# Mutating a nanobody against a Pseudomonas CesT family chaperone

An exposed tyrosine, next to a leucine on a helix, marked the site on this target, a CesT family type III secretion system chaperone from Pseudomonas. All structures and binding outcomes here were computed, not measured.

Target: MRHAEIARLLNEALLYSTCAGRPPMHFDDRSTLDLRMADLPSIHVADVEGDVVIWSTVMESRPELLRHCAVDLLRILLQGCPWSRTGQLHLCEVQGQLELRLQTNDQALVNARHFSQALDHFMAVHEELCTILRP

Starting nanobody: QVQLQESGGGLVQAGGSLRLSCAASGTDYRITAAGWYRQAPGKEREFVAAITTDGSTDYADSVKGRFTISRDNAKNTVYLQMNSLKPEDTAVYYCAVILKREGDSVGPFYWGQGTQVTVSS

This is the structural model for those sequences.
């Protein structure tokens, strides 16, 4: 999907989300679109190798993480995601950081309403994940 | 500077109709997409209707078939036609619009000040 189309889709998706009542969220028209959050890590949207991906770098990956959080992390991921190409969200280690990732499916990209539902799902999991990982 | 003027609210009997308007002025930017929202006393603001750049529309389940959102590009105005009004439709109604310059992919949101709609039984 072209960058301009992704930008329009995201801009209009905010009409439907709880973010529409919270104007401080904004983004620019660049290769990676950033949603700045007040109390949470930023959320990013871009075309990555032909797929529209929503992601956020949540925290530094530490060896103790599985010992303290593995059951809660697994529970979150096992919920699944109807907007994901793989059926779930992914928690990846990238350059020493934990990254939450949603690789959107075609249904997520049909229109702004569907994309807002994908974004709302990602934002809900993102917030819950940040709560679990911050004592 | 950009100004949104909401109008068309008021008191109406159940079963009646109202048309809300939200007009942008003070700018050469155009309304490309917009939404209507409402907030009843003691409740959170809720989505009512939206119209996107391509003219597609969406509605909350509670208003489908009774409310119609539309856009008049020449007047830089968005409308909400409300038919078959019920007492539970009583709320302050707010518009939000996306204003874009020609050629821009994205634009900021602007919010109206709100207009009261009261439906008596």
């Amino acid at each position: 999907m072209r960058h301009a189309e992704i930008a329009r889709l995201l801009n209009e998706a905010l009409l439907y989300s709880t973010c529409a009542g919270r104007p401080p969220m904004h983004f620019d028209d660049r290769s990676t679109l950033d949603l700045r959050m007040a109390d949470l890590p930023s959320i990013h949207v871009a075309d990555v190798e032909g797929d529209v991906v929503i992601w956020s770098t949540v925290m530094e990956s530490r060896p103790e993480l599985l010992r303290h959080c593995a059951v809660d992390l697994l529970r979150i991921l096992l919920q699944g995601c109807p907007w994901s190409r793989t059926g779930q969200l992914h928690l990846c280690e990238v350059q020493g950081q934990l990254e939450l990732r949603l690789q959107t499916n075609d249904q997520a990209l049909v229109n702004a309403r569907h994309f807002s539902q994908a974004l709302d799902h990602f934002m809900a999991v993102h917030e819950e994940l940040c709560t679990i990982l911050r004592p | 500077q950009v100004q949104l003027q909401e109008s068309g609210g008021g008191l109406v009997q159940a079963g009646g109709s109202l048309r809300l308007s939200c007009a942008a002025s003070g700018t050469d930017y155009r309304i490309t997409a917009a939404g209507w929202y409402r907030q009843a006393p003691g409740k959170e603001r809720e989505f009512v209707a939206a119209i996107t750049t391509d003219g597609s529309t969406d509605y909350a389940d509670s208003v489908k078939g009774r409310f119609t959102i539309s856009r008049d590009n020449a007047k830089n105005t968005v409308y909400l036609q409300m038919n078959s009004l019920k007492p539970e439709d009583t709320a302050v109604y707010y518009c939000a619009v996306i204003l874009k310059r020609e050629g821009d992919s994205v634009g900021p949101f602007y919010w109206g000040q709100g207009t009261q709609v009261t439906v008596s039984s």

Numbering runs sequentially along each chain, not by an antibody scheme. In the starting design, the first lead, binder F47, A50 and D58 surrounded that tyrosine, target Y16. CDR2 also met target E12, while CDR3 lay against target N11 and L15.

## A33G and A34I

In the mutant with A to G at position 33 and A to I at position 34, predicted recognition was far poorer. Both CDR1 alanines had only grazed the target helix. No reliable pose emerged, so contacts could not explain the loss.

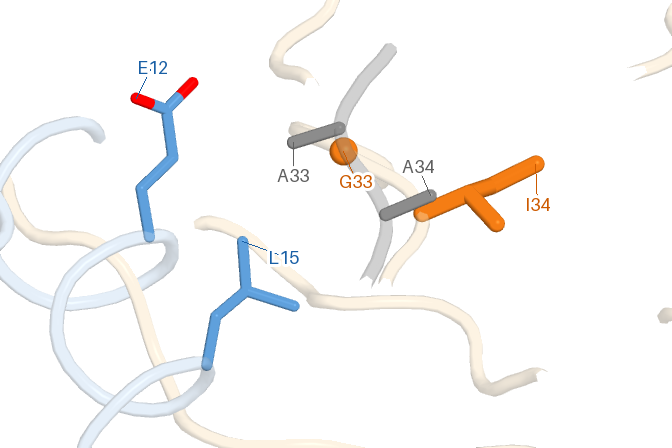
A33G and A34I overlaid on the earlier pose, with old side chains gray, new ones orange, and target E12 and L15 blue. The close-ups each come from a single predicted structure, whose polar contacts are dashed; only those that persist from model to model count as bonds in the text.

## T52H and A96L

With T to H at position 52 and A to L at position 96, modelled binding about matched the current lead's. H52 hydrogen-bonded to target E12 and Y16, L96 rested on target L15, and binder K100 gained a salt bridge to target E12. These additions brought no clear benefit, and neither mutation was kept.

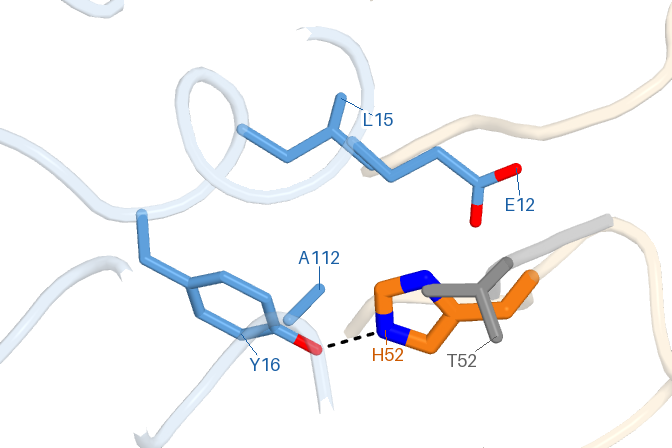
T52H beside target E12 and Y16.

## V106I and F109T

After V to I at position 106 and F to T at position 109, predicted affinity decreased. I106 kept valine's contacts and added target D29, but threonine lost the ring's packing against target L14 and L15. Uncovering those leucines was the likelier cost.

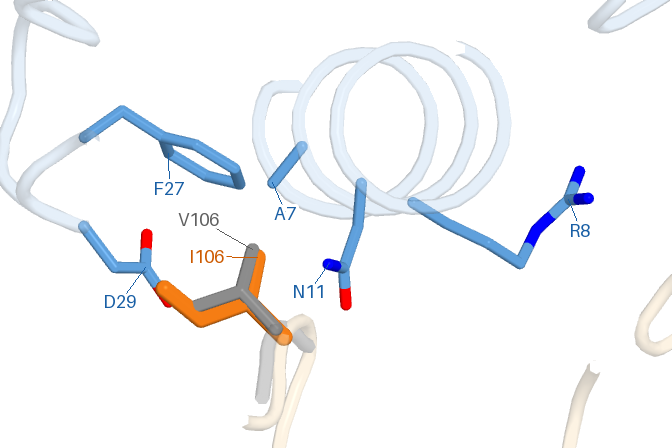
V106I among target A7, N11, F27 and D29.

## A34L and G107Y

A to L at position 34 with G to Y at position 107 left the current lead far ahead in predicted binding. In CDR3, the G107 backbone had hydrogen-bonded to target N11. The mutant could not be placed confidently, and either larger side chain might have been responsible.

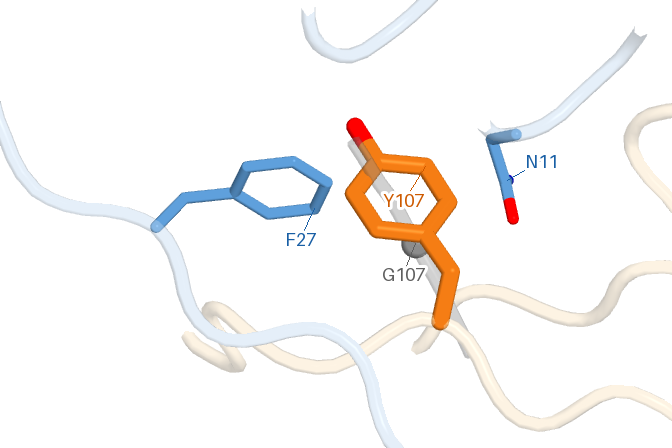
G107Y near target N11 and F27.

## S105R and F109L

In the mutant with S to R at position 105 and F to L at position 109, computed recognition was poorer. Arginine kept serine's contact with target A4 and added a salt bridge to target D29. However, L109 only brushed the target leucines, and binder I98 left target E12. The new charge pair apparently could not offset the lost packing.

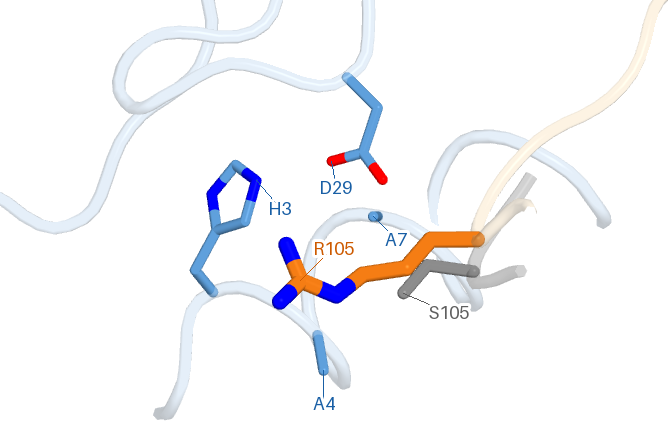
S105R with target H3, A4 and D29.

## V106F and G107N

With V to F at position 106 and G to N at position 107, predicted binding was far weaker. The pose shifted: F106 met target H26 instead of A7, N11 and F27, and N107 bonded to target D29 instead of N11. CDR2 lost contacts with target E12 and Y16, suggesting that the new CDR3 arrangement cost the binder its hold on the helix.

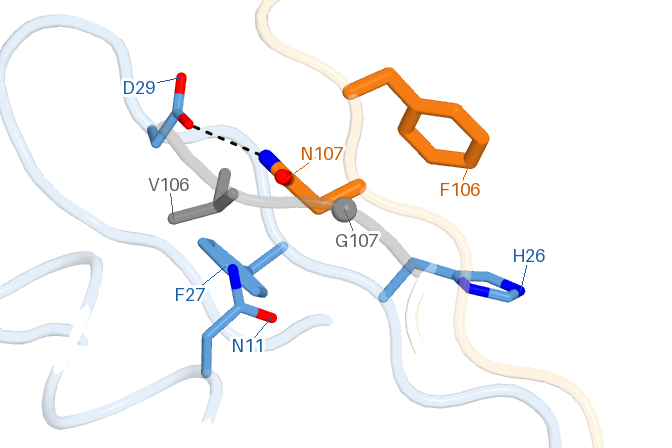
V106F and G107N near target N11, H26, F27 and D29, with the old binder overlaid on the new pose.

## T53G and G107L

As a result of T to G at position 53 and G to L at position 107, expected affinity fell sharply. G53 retained only the backbone bond to target E12, and L107 lost glycine's bond to target N11. Binder D58 also lost its bond to target Y16, so polar anchoring seemed to weaken along the helix.

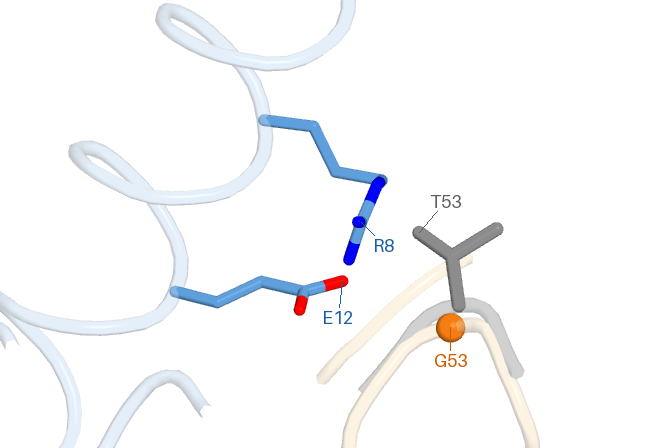
T53G beside target R8 and E12.

## A50Y and F109Y

A to Y at position 50 with F to Y at position 109 beat the current lead in predicted binding, and both were carried forward. Where alanine had contacted target Y16, Y50 also reached target L15 and A112 and bonded to the target's E12 backbone. Y109 stayed on target L15, traded packing on target L14 for N11, and hydrogen-bonded to that asparagine. Framework contacts rearranged too, with binder R45 reaching target T18 and G21.

Tyrosine plausibly suited this helix because its ring covered leucine while its hydroxyl reached polar groups. Neither mutation was tested alone.

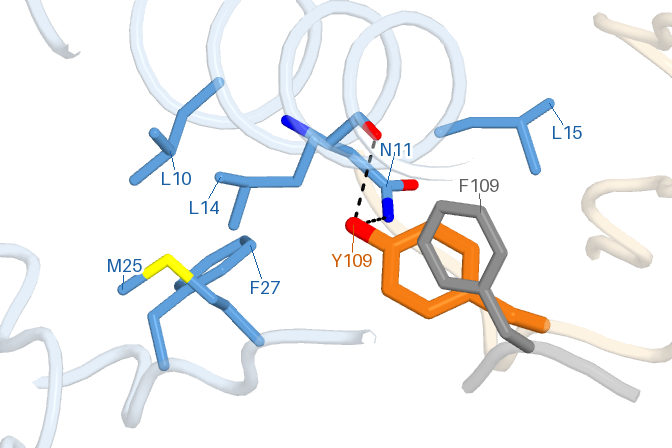
F109Y against target N11, L14 and L15.

## I98Q and Y109G

In the mutant with I to Q at position 98 and Y to G at position 109, modelled recognition was far poorer, with no dependable pose. Both original CDR3 residues had covered target N11 and L15, so the pair probably removed central hydrophobic packing.

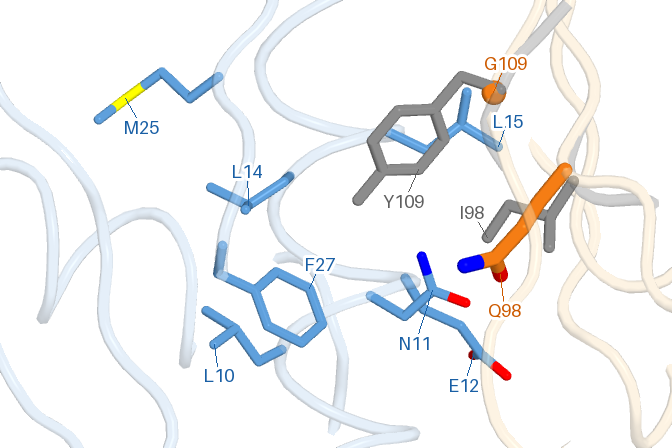
I98Q and Y109G overlaid on the earlier pose, near target N11, E12 and L15.

## A96L and K100S

With A to L at position 96 and K to S at position 100, predicted binding was far weaker, and no convincing pose emerged. A96 had only skimmed target L15 and C19, and K100 target R8 and N11. Those contacts did not explain the result, particularly as L96 had been tolerated in an earlier background.

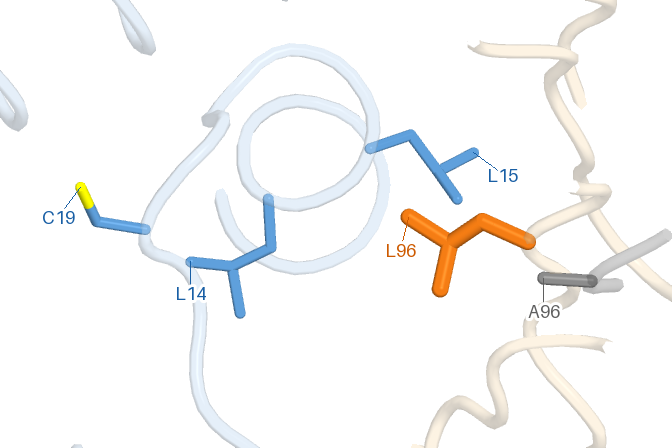
A96L near target L14, L15 and C19.

## I98L and Y109L

After I to L at position 98 and Y to L at position 109, computed affinity dropped steeply, leaving the pose uncertain. Leucine could not supply tyrosine's side-chain hydrogen bonds to target N11, and hydrophobicity alone seemed insufficient over target L15.

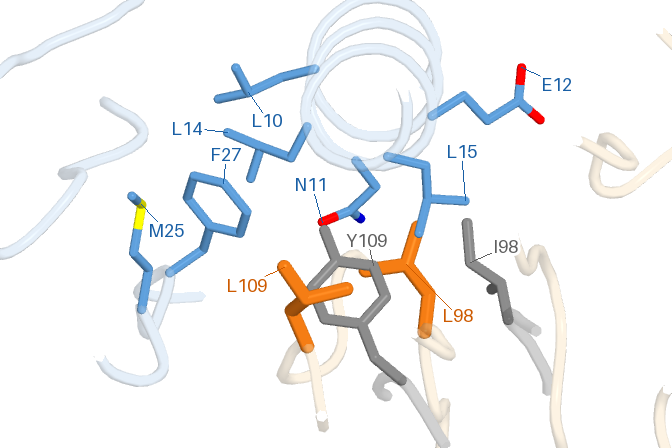
I98L and Y109L with target N11, E12 and L15.

## T53H and K100N

T to H at position 53 with K to N at position 100 had the advantage in predicted binding, and this mutant became the current lead. Threonine had bonded to target E12, whereas histidine packed against and hydrogen-bonded to both target R8 and E12. Binder T52 also regained its packing there.

Position 100 stayed peripheral, so histidine, which can both donate and accept hydrogen bonds, looked the likelier contributor. Removing a positive charge near target R8 might also have helped.

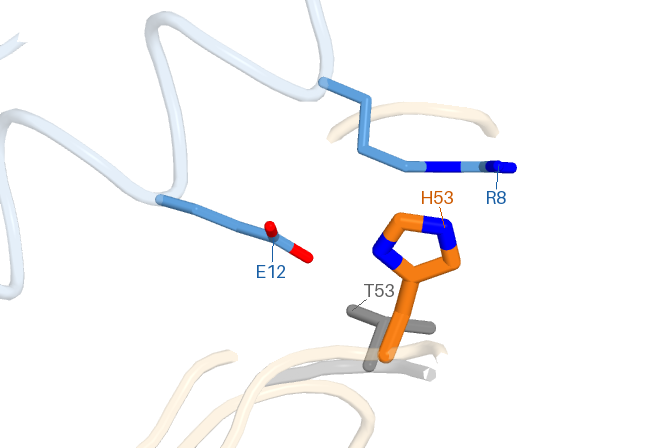
T53H beside target R8 and E12.

## I98L and G107S

In the mutant with I to L at position 98 and G to S at position 107, predicted recognition was far poorer. L98 kept isoleucine's partners, and S107 added a bond to target N11. However, binder S105 and V106 lost packing on target A4, A7 and N11, hinting that the loop had been displaced.

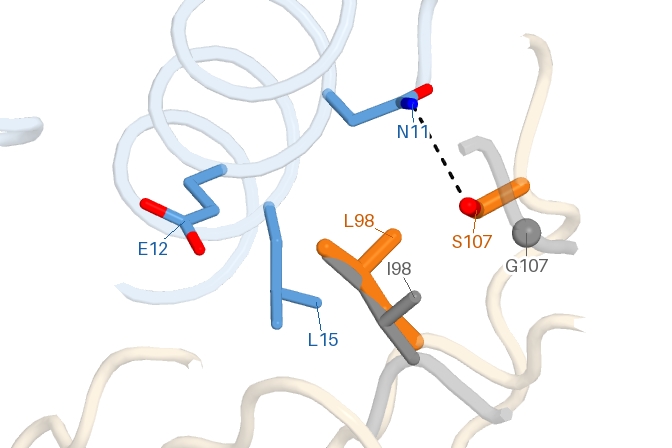
I98L and G107S against target N11, E12 and L15.

## H53K and Y109Q

With H to K at position 53 and Y to Q at position 109, modelled binding was weaker. Lysine lost histidine's bonds and placed a positive charge near target R8. Glutamine stayed on target L15 but bonded to target L14 and T18 instead of N11. Both repulsion and the missing ring could have contributed.

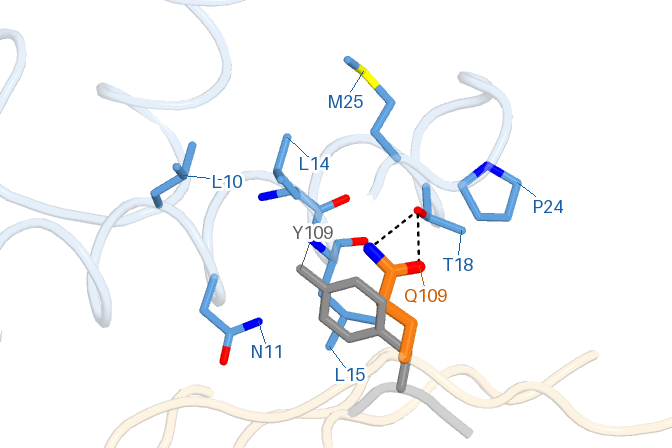
Y109Q among target N11, L14, L15 and T18.

## Y50A and I98L

Y to A at position 50 with I to L at position 98 fell far behind the current lead in predicted binding. A50 still touched target L15 and Y16 but lost the bond to the target's E12 backbone. L98 retained only target N11, and binder Y109 lost a bond to that residue. The middle of the interface appeared to loosen.

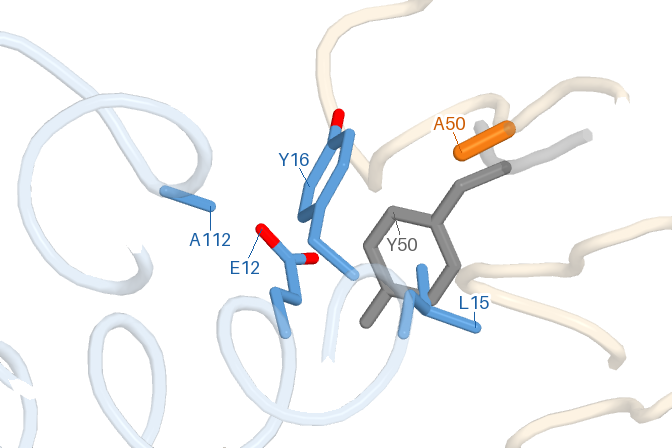
Y50A near target E12, L15 and Y16.

## What this target wants from a binder

The best design combined A to Y at position 50, T to H at position 53, K to N at position 100 and F to Y at position 109. It was predicted to bind far better than the start, with a confidently modelled interface.

Final nanobody: QVQLQESGGGLVQAGGSLRLSCAASGTDYRITAAGWYRQAPGKEREFVAYITHDGSTDYADSVKGRFTISRDNAKNTVYLQMNSLKPEDTAVYYCAVILNREGDSVGPYYWGQGTQVTVSS

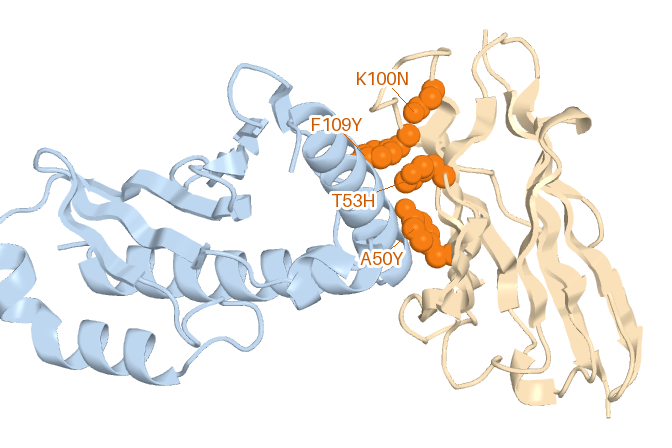
The final complex, with the target pale blue, the binder pale orange and the mutated side chains as orange spheres.

The predictions favored rings that both packed and hydrogen-bonded: binder Y50 over target E12, L15 and Y16, binder Y109 over target N11 and L15, and binder H53 against target R8 and E12. Binder F47 and D58 completed the enclosure of target Y16, with D58 also pairing with target R113.

They also favored keeping binder I98, V106 and G107. Every mutant that replaced I98 or G107 fared far worse, although each carried a second mutation. With the same caveat, the models argued against a nonaromatic residue at binder position 109, lysine at 53 and extra bulk at 34. New contacts with target D29 never came with better predicted binding, so the predictions favored a close fit on the helix over reaching beyond it.